A minibinder for a HAD family hydrolase

The binder covers a mostly helical surface, with both nonpolar and acidic side chains, on a HAD family hydrolase from Candidatus Saccharibacteria. All structures and binding effects here are computed predictions, not measurements.

Target sequence: MFDIDDALLTKVGYNIAIMTENQKDECKREIQEELNQRVAECFLPKLSEDEIVEFEDVQSNPDRTRRWLEEFHSDYATREDYKAVRQTMDSDEEAMSFYATALWLRYAIPGYHDIMQEIFDDYIGGLIDMRNEVNKQLGLVA

Starting binder: LSRGRRRRRRRRDAAIPAVEADFRRKLDSPDGLTEEEIRREYRNNVRRAIALERLGDFFEVKFEKASGL

Predicted starting complex, target first:
């Protein structure tokens, strides 16, 4: 889980005390968007050609996806993680399709959560290094 | 509503134009590849570019609305 909040901006080296809420929100959004992109770029080459076809099918064939869930994850609708997803989505079909995609990705990419954590840590570490250099150039760190 | 206009996702949105440019370049100078091989590579690269966009969309929703997944 990635918390892109004021504490993270401070950790990275931003002086949030002199930033407006809009400036902080813009920085958080940029960090989140870059993280999303890096995760997607890391995961794509781990999928075979057949898995890319399956990925598209899970997202675009809800009847077959529902049957897959009912066969292999028959209790899915009662799981707390599914219920949480359903509350954020507009329909049962949207939630079901998103949930199935998440389960499918965990199957297709061994170490799914660990890879995302590593990408986060690497990206944040790079931001810290960059901000330290900027702050040094501006004389804000001794 | 905002999905078709991802502000900081230009890198993923630019993938299709890059794939098209690569395809045109190879058609103009095949360097040992047949036209069939070049077209097959193009179709595969387009599919992968679309998959990249869909993965990015999935993770955007995941981190915004479903971080527990």
């Amino acid at each position: 889980m990635f918390d892109i909040d004021d504490a993270l901006l401070t950790k990275v080296g931003y002086n949030i005390a002199i930033m407006t809420e809009n400036q902080k929100d813009e920085c958080k959004r940029e960090i989140q968007e870059e993280l999303n992109q890096r995760v997607a770029e890391c995961f794509l080459p781990k999928l075979s050609e057949d898995e890319i076809v399956e990925f598209e099918d899970v997202q675009s064939n809800p009847d077959r996806t529902r049957r897959w869930l009912e066969e292999f994850h028959s209790d899915y609708a009662t799981r707390e993680d599914y219920k949480a997803v359903r509350q954020t989505m507009d329909s049962d079909e949207e939630a079901m399709s998103f949930y199935a995609t998440a389960l499918w990705l965990r199957y297709a990419i061994p170490g799914y959560h660990d890879i995302m954590q590593e990408i986060f840590d690497d990206y944040i570490g790079g931001l810290i290094d960059m901000r330290n250099e900027v702050n040094k150039q501006l004389g804000l760190v001794a | 509503l905002s999905r078709g206009r991802r502000r900081r996702r230009r890198r993923r949105d630019a993938a299709i134009p890059a794939v098209e440019a690569d395809f045109r370049r190879k058609l103009d100078s095949p360097d040992g590849l047949t036209e069939e091989e070049i077209r097959r590579e193009y179709r595969n690269n387009v599919r992968r570019a679309i998959a990249l966009e869909r993965l990015g969309d999935f993770f955007e929703v995941k981190f915004e609305k479903a971080s527990g997944l």

The 69-residue binder meets this surface with two helices and a C-terminal loop. Each step mutates the current lead, the best design so far.

Step 1. In helix 2, binder Phe59 nestles among target Val39, Ala40, Phe43, Tyr112 and Met116, while Glu60 grazes target Asn36. Weaker or stronger: the binder with Phe59His/Glu60Ser?

Result: Much weaker in the prediction, with no reliable placement. Polar histidine probably suits this greasy pocket poorly, though Glu60Ser may contribute.

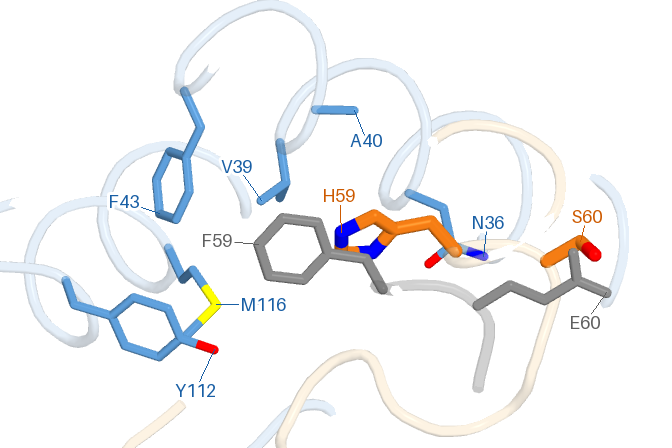
Phe59His/Glu60Ser overlaid on the earlier pose, with old side chains gray, new ones orange, and target residues, including Phe43 and Tyr112, blue. Only one of the repeated predictions is pictured each time, with dashes for its possible hydrogen bonds; the text counts only contacts that most of the models share.

Step 2. In helix 1, binder Arg11 forms salt bridges with target Glu34 and Glu41 and rests on target Gln37, which binder Arg12 brushes. Is the Arg11Tyr/Arg12Tyr variant a stronger or weaker binder than the current lead?

Result: Neither; it is predicted to be on par, and is set aside. Tyr11 keeps the Gln37 contact, and Tyr12 finds no lasting partner. The salt bridges seem dispensable, or offset by new helix 2 packing.

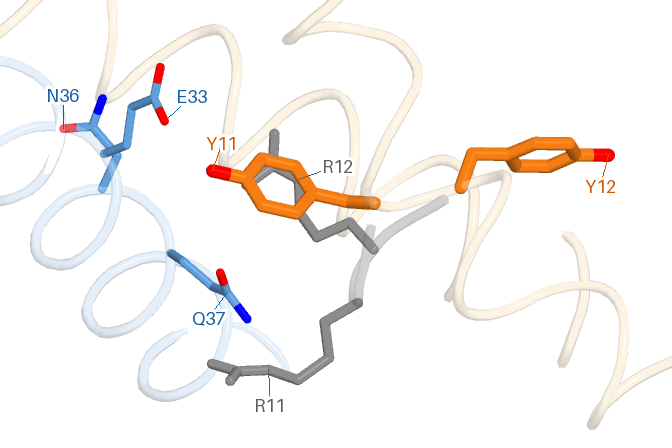
Arg11Tyr/Arg12Tyr near target Gln37, with the old binder overlaid on the new pose.

Step 3. Binder Phe58, in helix 2, lies against target Phe98, Thr101, Ala102 and Leu105; Glu60 skims target Asn36. If Phe58Met/Glu60Asp were made, would binding suffer?

Result: Yes, predicted binding suffers greatly. Met58 trades target Phe98 and Ala102 for Phe55, Asp60 remains peripheral, and binder Leu55 and Phe59 lose some packing. The ring may brace this whole region.

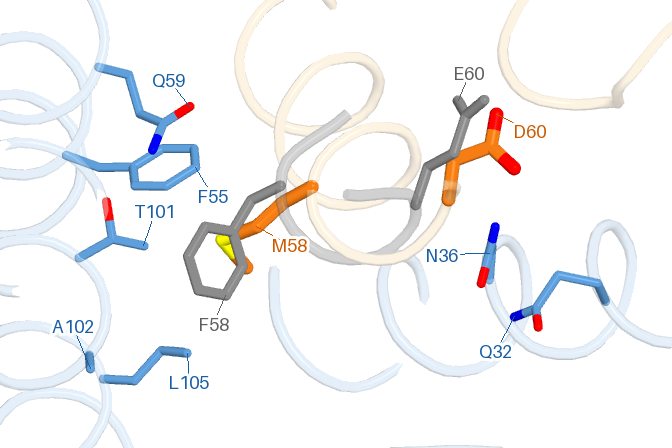
Phe58Met/Glu60Asp near target Asn36, Phe55 and Leu105.

Step 4. In helix 2, binder Arg48 pairs with target Glu49 and touches Ile52, while binder Leu52 covers target Ala40, Glu41 and Leu44. Claim: the Arg48Ile/Leu52Tyr variant and the current lead bind about equally. True or false?

Result: False; modelled binding is far worse, with no dependable pose. Losing the salt bridge or crowding in a tyrosine could each be responsible.

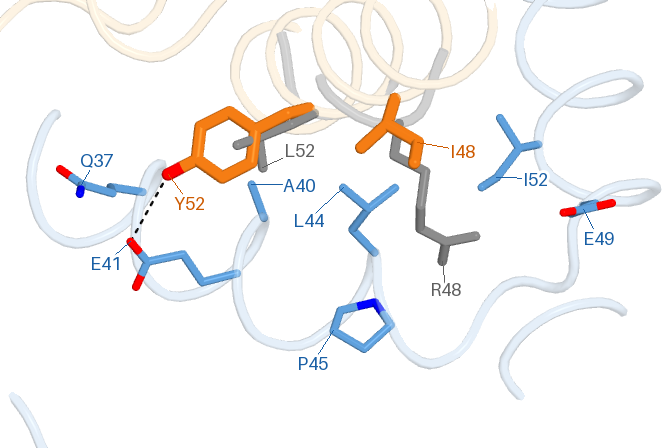
Arg48Ile/Leu52Tyr near target Leu44, Glu49 and Ile52.

Step 5. In the loop, binder Gly68 brushes target Arg106. Binder Leu69 has a backbone hydrogen bond with that arginine and contacts target Asp81, Val85, Phe98, Tyr99 and Ala102. How does Gly68Ser/Leu69Ala affect affinity?

Result: Predicted affinity falls sharply, and the placement becomes uncertain. Alanine is probably too short to anchor the tail, though the serine's effect is not isolated.

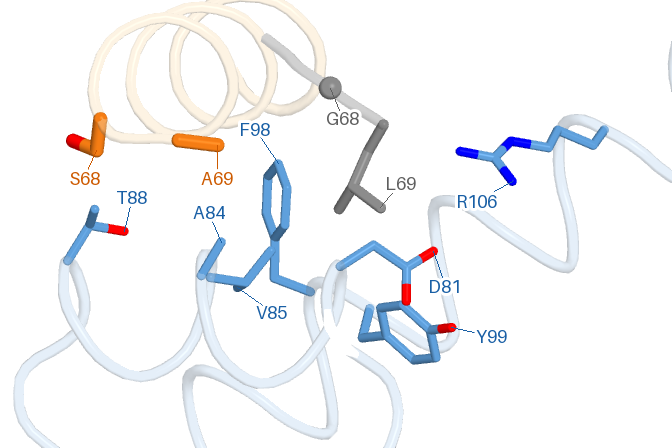
Gly68Ser/Leu69Ala overlaid on the earlier pose, near target Phe98, Tyr99 and Arg106.

Step 6. In helix 2, binder Arg47 leans on target Ile52 and Val53, and Ala51 just reaches target Leu44, Ile52 and Phe55. Should Arg47Ala/Ala51Gly go into affinity maturation?

Result: No; it is predicted to undermine binding severely, leaving no convincing pose. Glycine may loosen the helix, and both mutations remove packing surface.

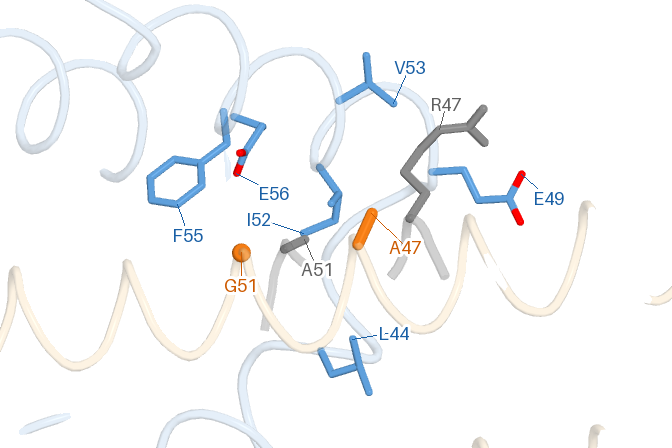
Arg47Ala/Ala51Gly near target Ile52, Val53 and Phe55.

Step 7. Binder Lys65, ending helix 2, meets target Thr88 through packing and a backbone hydrogen bond; loop residue Ala66 touches target Phe98. Weaker or stronger: the binder with Lys65Ser/Ala66Phe?

Result: Neither, as modelled, so the starting design stays. Phe66 adds target Val85 and Thr88, but Ser65 disengages and binder Leu69 loses Val85. Gains and losses may cancel.

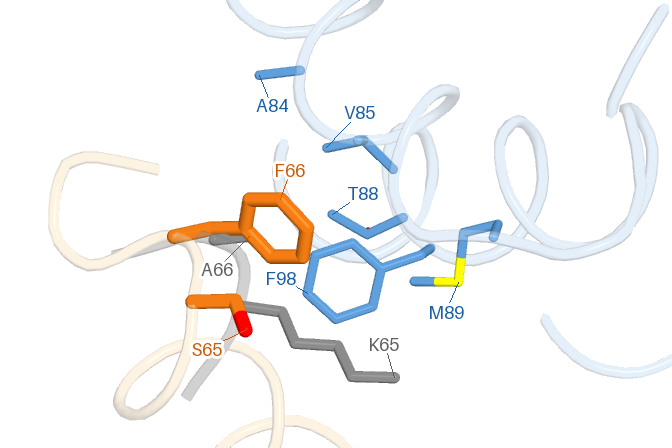
Lys65Ser/Ala66Phe near target Val85, Thr88 and Phe98.

Step 8. Binder Ala66 touches target Phe98, and its loop neighbor Ser67 grazes target Met1. Is the Ala66His/Ser67Pro variant stronger or weaker than the current lead?

Result: Stronger by prediction, and it becomes the current lead. His66 contacts target Val85, Thr88 and Phe98 and hydrogen-bonds to Thr88, which gives up its bond with binder Lys65. Pro67 has no steady partner but may stiffen the loop. Either mutation could explain the gain.

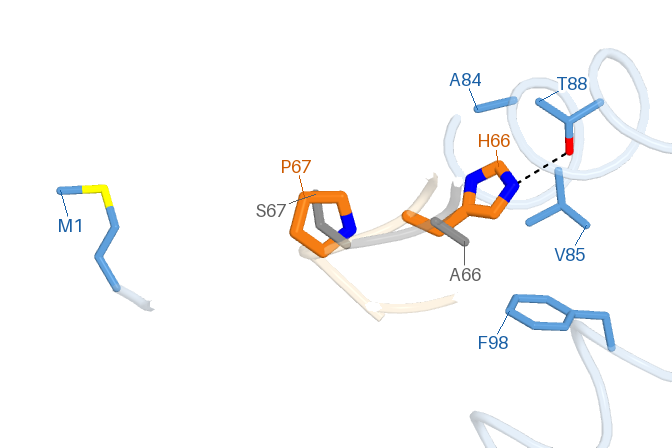
Ala66His/Ser67Pro near target Val85, Thr88 and Phe98.

Step 9. In helix 2, binder Leu55 sits among target Ala40, Phe43, Leu44, Phe55 and Leu105; Gly56 skims target Ala40. If Leu55Pro/Gly56Leu were made, would binding suffer?

Result: Yes, heavily in the prediction, which finds no trustworthy pose. Proline probably distorts the helix and leaves a nonpolar pocket underfilled.

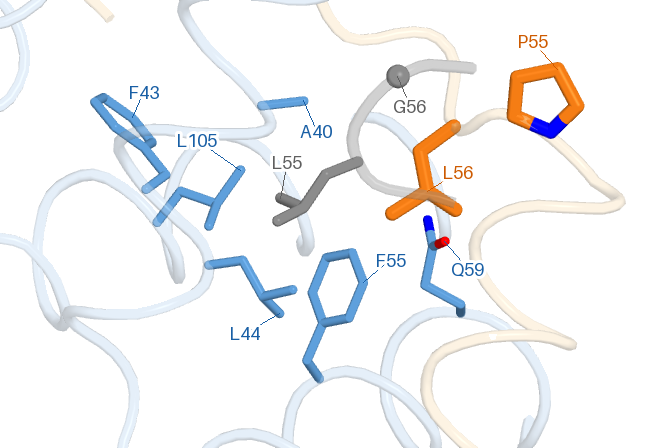
Leu55Pro/Gly56Leu overlaid on the earlier pose, near target Ala40, Phe43 and Leu105.

Step 10. In helix 2, binder Arg47 touches target Ile52 and Val53 and now pairs with Glu56; binder Lys62 lies along target Tyr112 and Met116. Claim: the Arg47Lys/Lys62Leu variant and the current lead bind about equally. True or false?

Result: True, as computed, and the lead stands. Lys47 only brushes target Ile52, while Leu62 meets target Phe98 and Met116. Position 62 seems to work through its hydrocarbon chain rather than its charge.

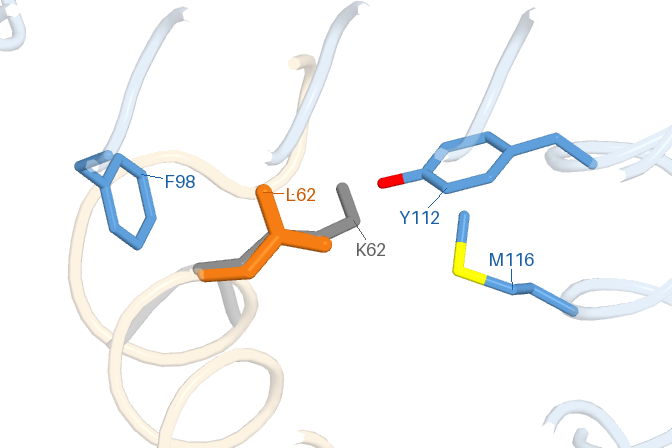
Lys62Leu near target Phe98, Tyr112 and Met116.

Step 11. Binder Arg48 now hydrogen-bonds to the target's Leu47 backbone and touches its Ile52; binder Leu52 covers target Ala40, Glu41 and Leu44. What does Arg48Tyr/Leu52Ile do to affinity?

Result: Predicted affinity decreases. The isoleucine keeps leucine's partners, while Tyr48 moves to target Leu44 without the hydrogen bond. That loss is a plausible cause, as is isoleucine's lower helix preference.

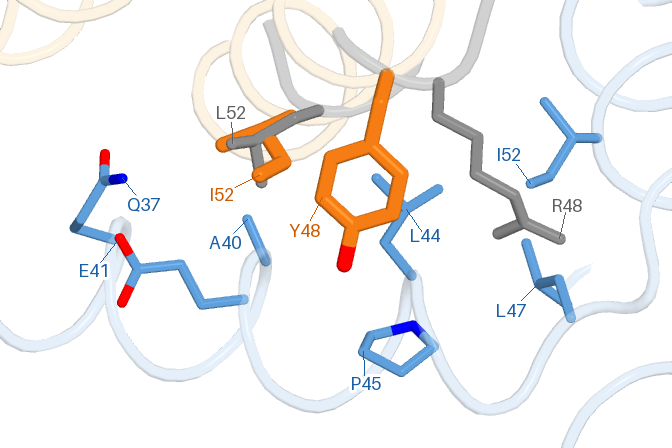
Arg48Tyr/Leu52Ile near target Ala40, Leu44 and Leu47.

Step 12. Binder Phe58 rests on the patch around target Phe98 and Leu105, and Glu60 grazes target Asn36. Should Phe58Leu/Glu60Pro go into affinity maturation?

Result: No; expected binding is far poorer. The binder shifts, putting Leu58 on target Phe55 and Gln59 and Pro60 on target Phe2, Leu35 and Asn36. A missing ring, a proline-bent helix or both may displace it.

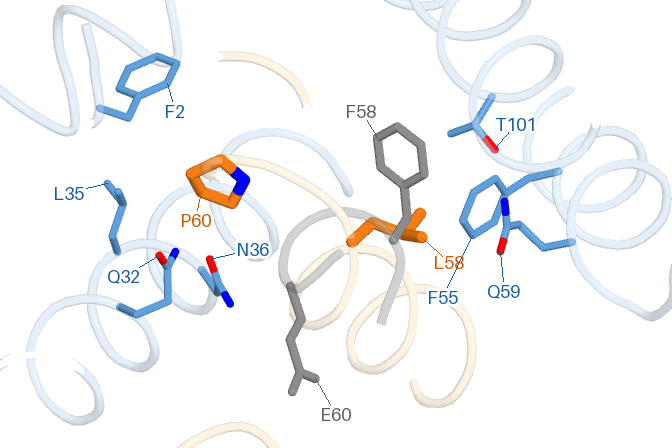
Phe58Leu/Glu60Pro near target Leu35, Asn36, Phe55 and Gln59.

Step 13. Binder Arg48 bonds to the target's Leu47 backbone, and Phe59 fills the pocket around target Phe43 and Met116. Weaker or stronger: the binder with Arg48Tyr/Phe59Tyr?

Result: Weaker, as modelled. Tyr59 hydrogen-bonds to target Tyr112 but leaves Ala40 and Met116. Tyr48 contacts target Leu44, Pro45 and Ile52, again without the backbone bond. Sharing Arg48Tyr with step 11 makes that mutation a suspect, though unproven.

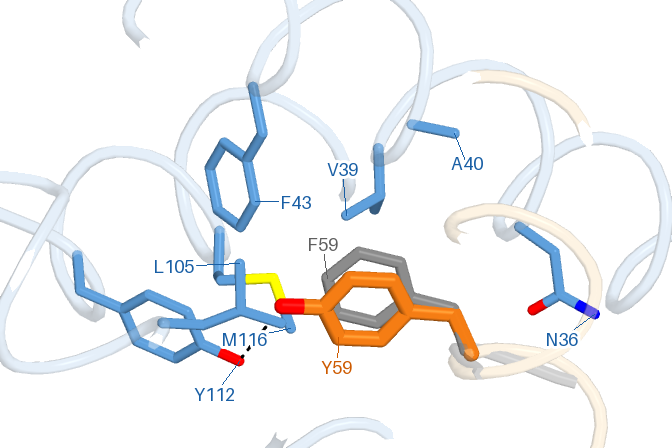
Phe59Tyr near target Val39, Phe43 and Tyr112.

Step 14. Binder Phe58 and Phe59 occupy the patches around target Phe98 and Phe43, respectively. Is the Phe58Leu/Phe59Gln variant stronger or weaker than the current lead?

Result: Far weaker by prediction, and no clear binding mode emerges. Removing both rings while burying a polar amide probably disrupts the nonpolar core.

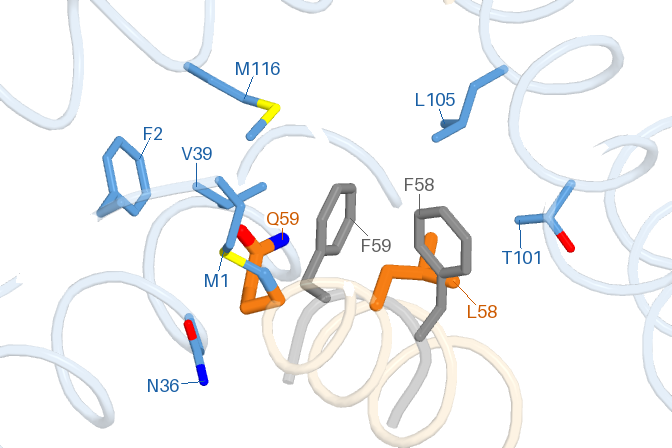
Phe58Leu/Phe59Gln near target Val39, Leu105 and Met116.

Step 15. Binder Arg6, in helix 1, has no stable target contact; Leu55 sits by target Phe43, Leu44 and Leu105. If Arg6His/Leu55Asn were made, would binding suffer?

Result: Yes, computed binding drops steeply, with no settled pose. The likelier cause is polar asparagine among oily side chains.

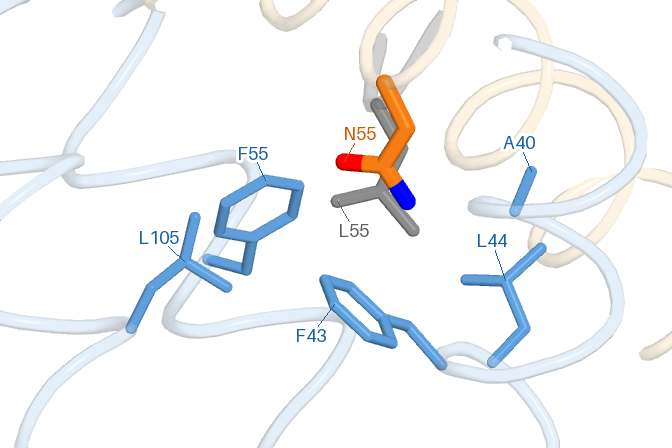
Leu55Asn near target Phe43, Leu44 and Leu105.

Step 16. Binder Arg6 lacks a steady partner, whereas Phe59 contacts target Val39, Ala40, Phe43, Tyr112 and Met116. Claim: the Arg6Gly/Phe59Leu variant and the current lead bind about equally. True or false?

Result: True in the prediction, and the lead is unchanged. Leu59 retains only target Val39 and Ala40, so the contacts do not explain the tie. Nonpolar character may matter more here than a ring.

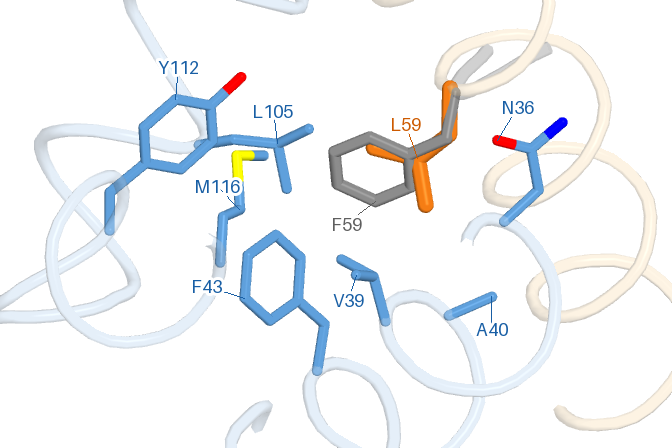
Phe59Leu near target Val39, Ala40 and Phe43.

Step 17. Binder Leu55 reaches between target Phe43, Leu44 and Leu105, and His66 hydrogen-bonds to target Thr88 beside Val85 and Phe98. How does Leu55Val/His66Asp affect affinity?

Result: Expected affinity decreases greatly, and the binder cannot be placed reliably. Valine may be too short, or aspartate's charge unwelcome on a largely nonpolar patch.

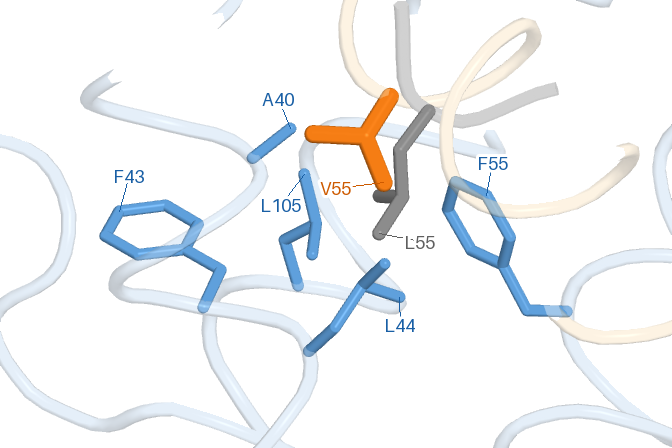
Leu55Val near target Phe43, Leu44 and Leu105.

Step 18. Binder Val61, in helix 2, touches target Phe98, and Gly68 now has a backbone hydrogen bond with target Arg106. Should Val61Ala/Gly68Asp go into affinity maturation?

Result: Yes; it is predicted to boost binding greatly and becomes the current lead. Ala61 still touches Phe98, while Asp68 only grazes target Arg106 and His113. Binder Arg3 gains salt bridges with target Glu26 and Glu30, and binder Arg7 with Glu30, as binder Arg11 and Arg47 lose theirs. Alanine's helix preference or aspartate's attraction to Arg106 may help, but local contacts do not explain so large a gain.

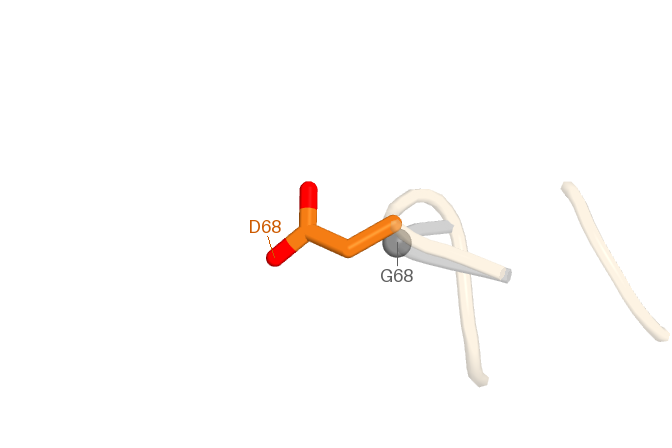
Gly68Asp, with no target residue close enough to draw.

Step 19. In helix 2, binder Arg47 leans on target Ile52 and Val53, and Phe63 on target Phe2, Leu35, Val39 and Met116. Weaker or stronger: the binder with Arg47Asn/Phe63His?

Result: Neither, as predicted, and it is not adopted. Asn47 skims target Ile52, and His63 hydrogen-bonds to target Gln32, perhaps making up for lost packing.

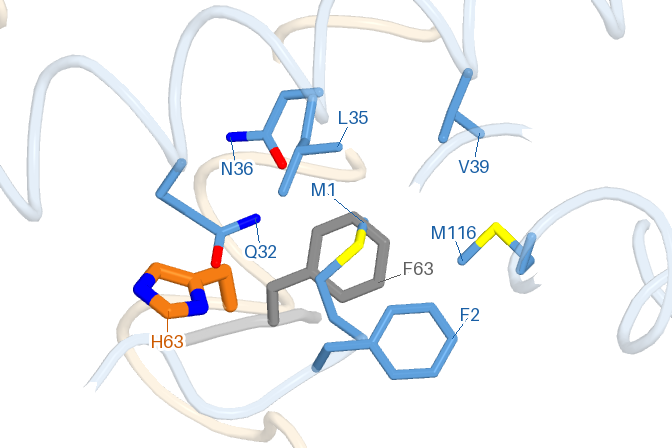
Phe63His near target Phe2, Gln32 and Val39.

The best design overall comes from step 18 and carries Val61Ala/Ala66His/Ser67Pro/Gly68Asp. Its interface is confidently modelled, and its predicted binding far exceeds that of the start.

Final binder: LSRGRRRRRRRRDAAIPAVEADFRRKLDSPDGLTEEEIRREYRNNVRRAIALERLGDFFEAKFEKHPDL

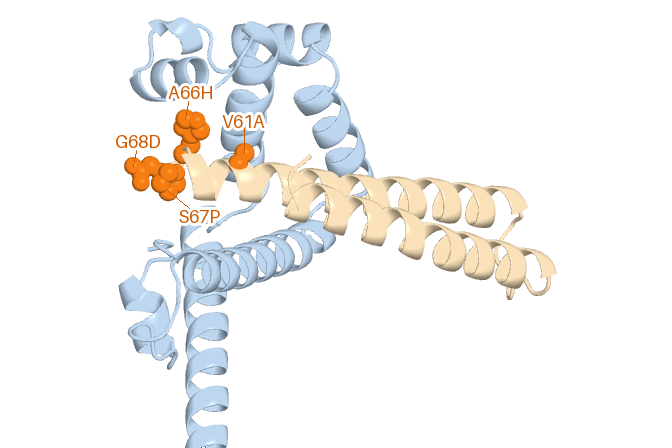
The final complex, with the target pale blue, the binder pale orange and side chains that differ from the start as orange spheres.

The predictions favor a nonpolar face on helix 2, built from binder Leu52, Leu55, Phe58 and Phe59, with Leu69 anchoring the tail near target Phe98 and Tyr99. Leucine at 55 and phenylalanine at 58 fare best among the residues tried, while 59 also accepts leucine. Around this core, they favor binder Arg48 bonding to the target backbone, His66 bonding to target Thr88, and helix 1 arginines facing target Glu26, Glu30 and Glu33. His66 helps in company with Pro67, as does small Ala61 with acidic Asp68. Binder positions 6, 11, 12, 47, 62, 63 and 65 appear more forgiving.

The predictions disfavor polar side chains at binder positions 55 and 59, shortened anchors at 55 and 69, and new prolines or glycines within helix 2. Every variant replacing binder Glu60 also fares poorly, although each changes a core phenylalanine too. Because all mutations come in pairs, these single-position preferences remain inferences.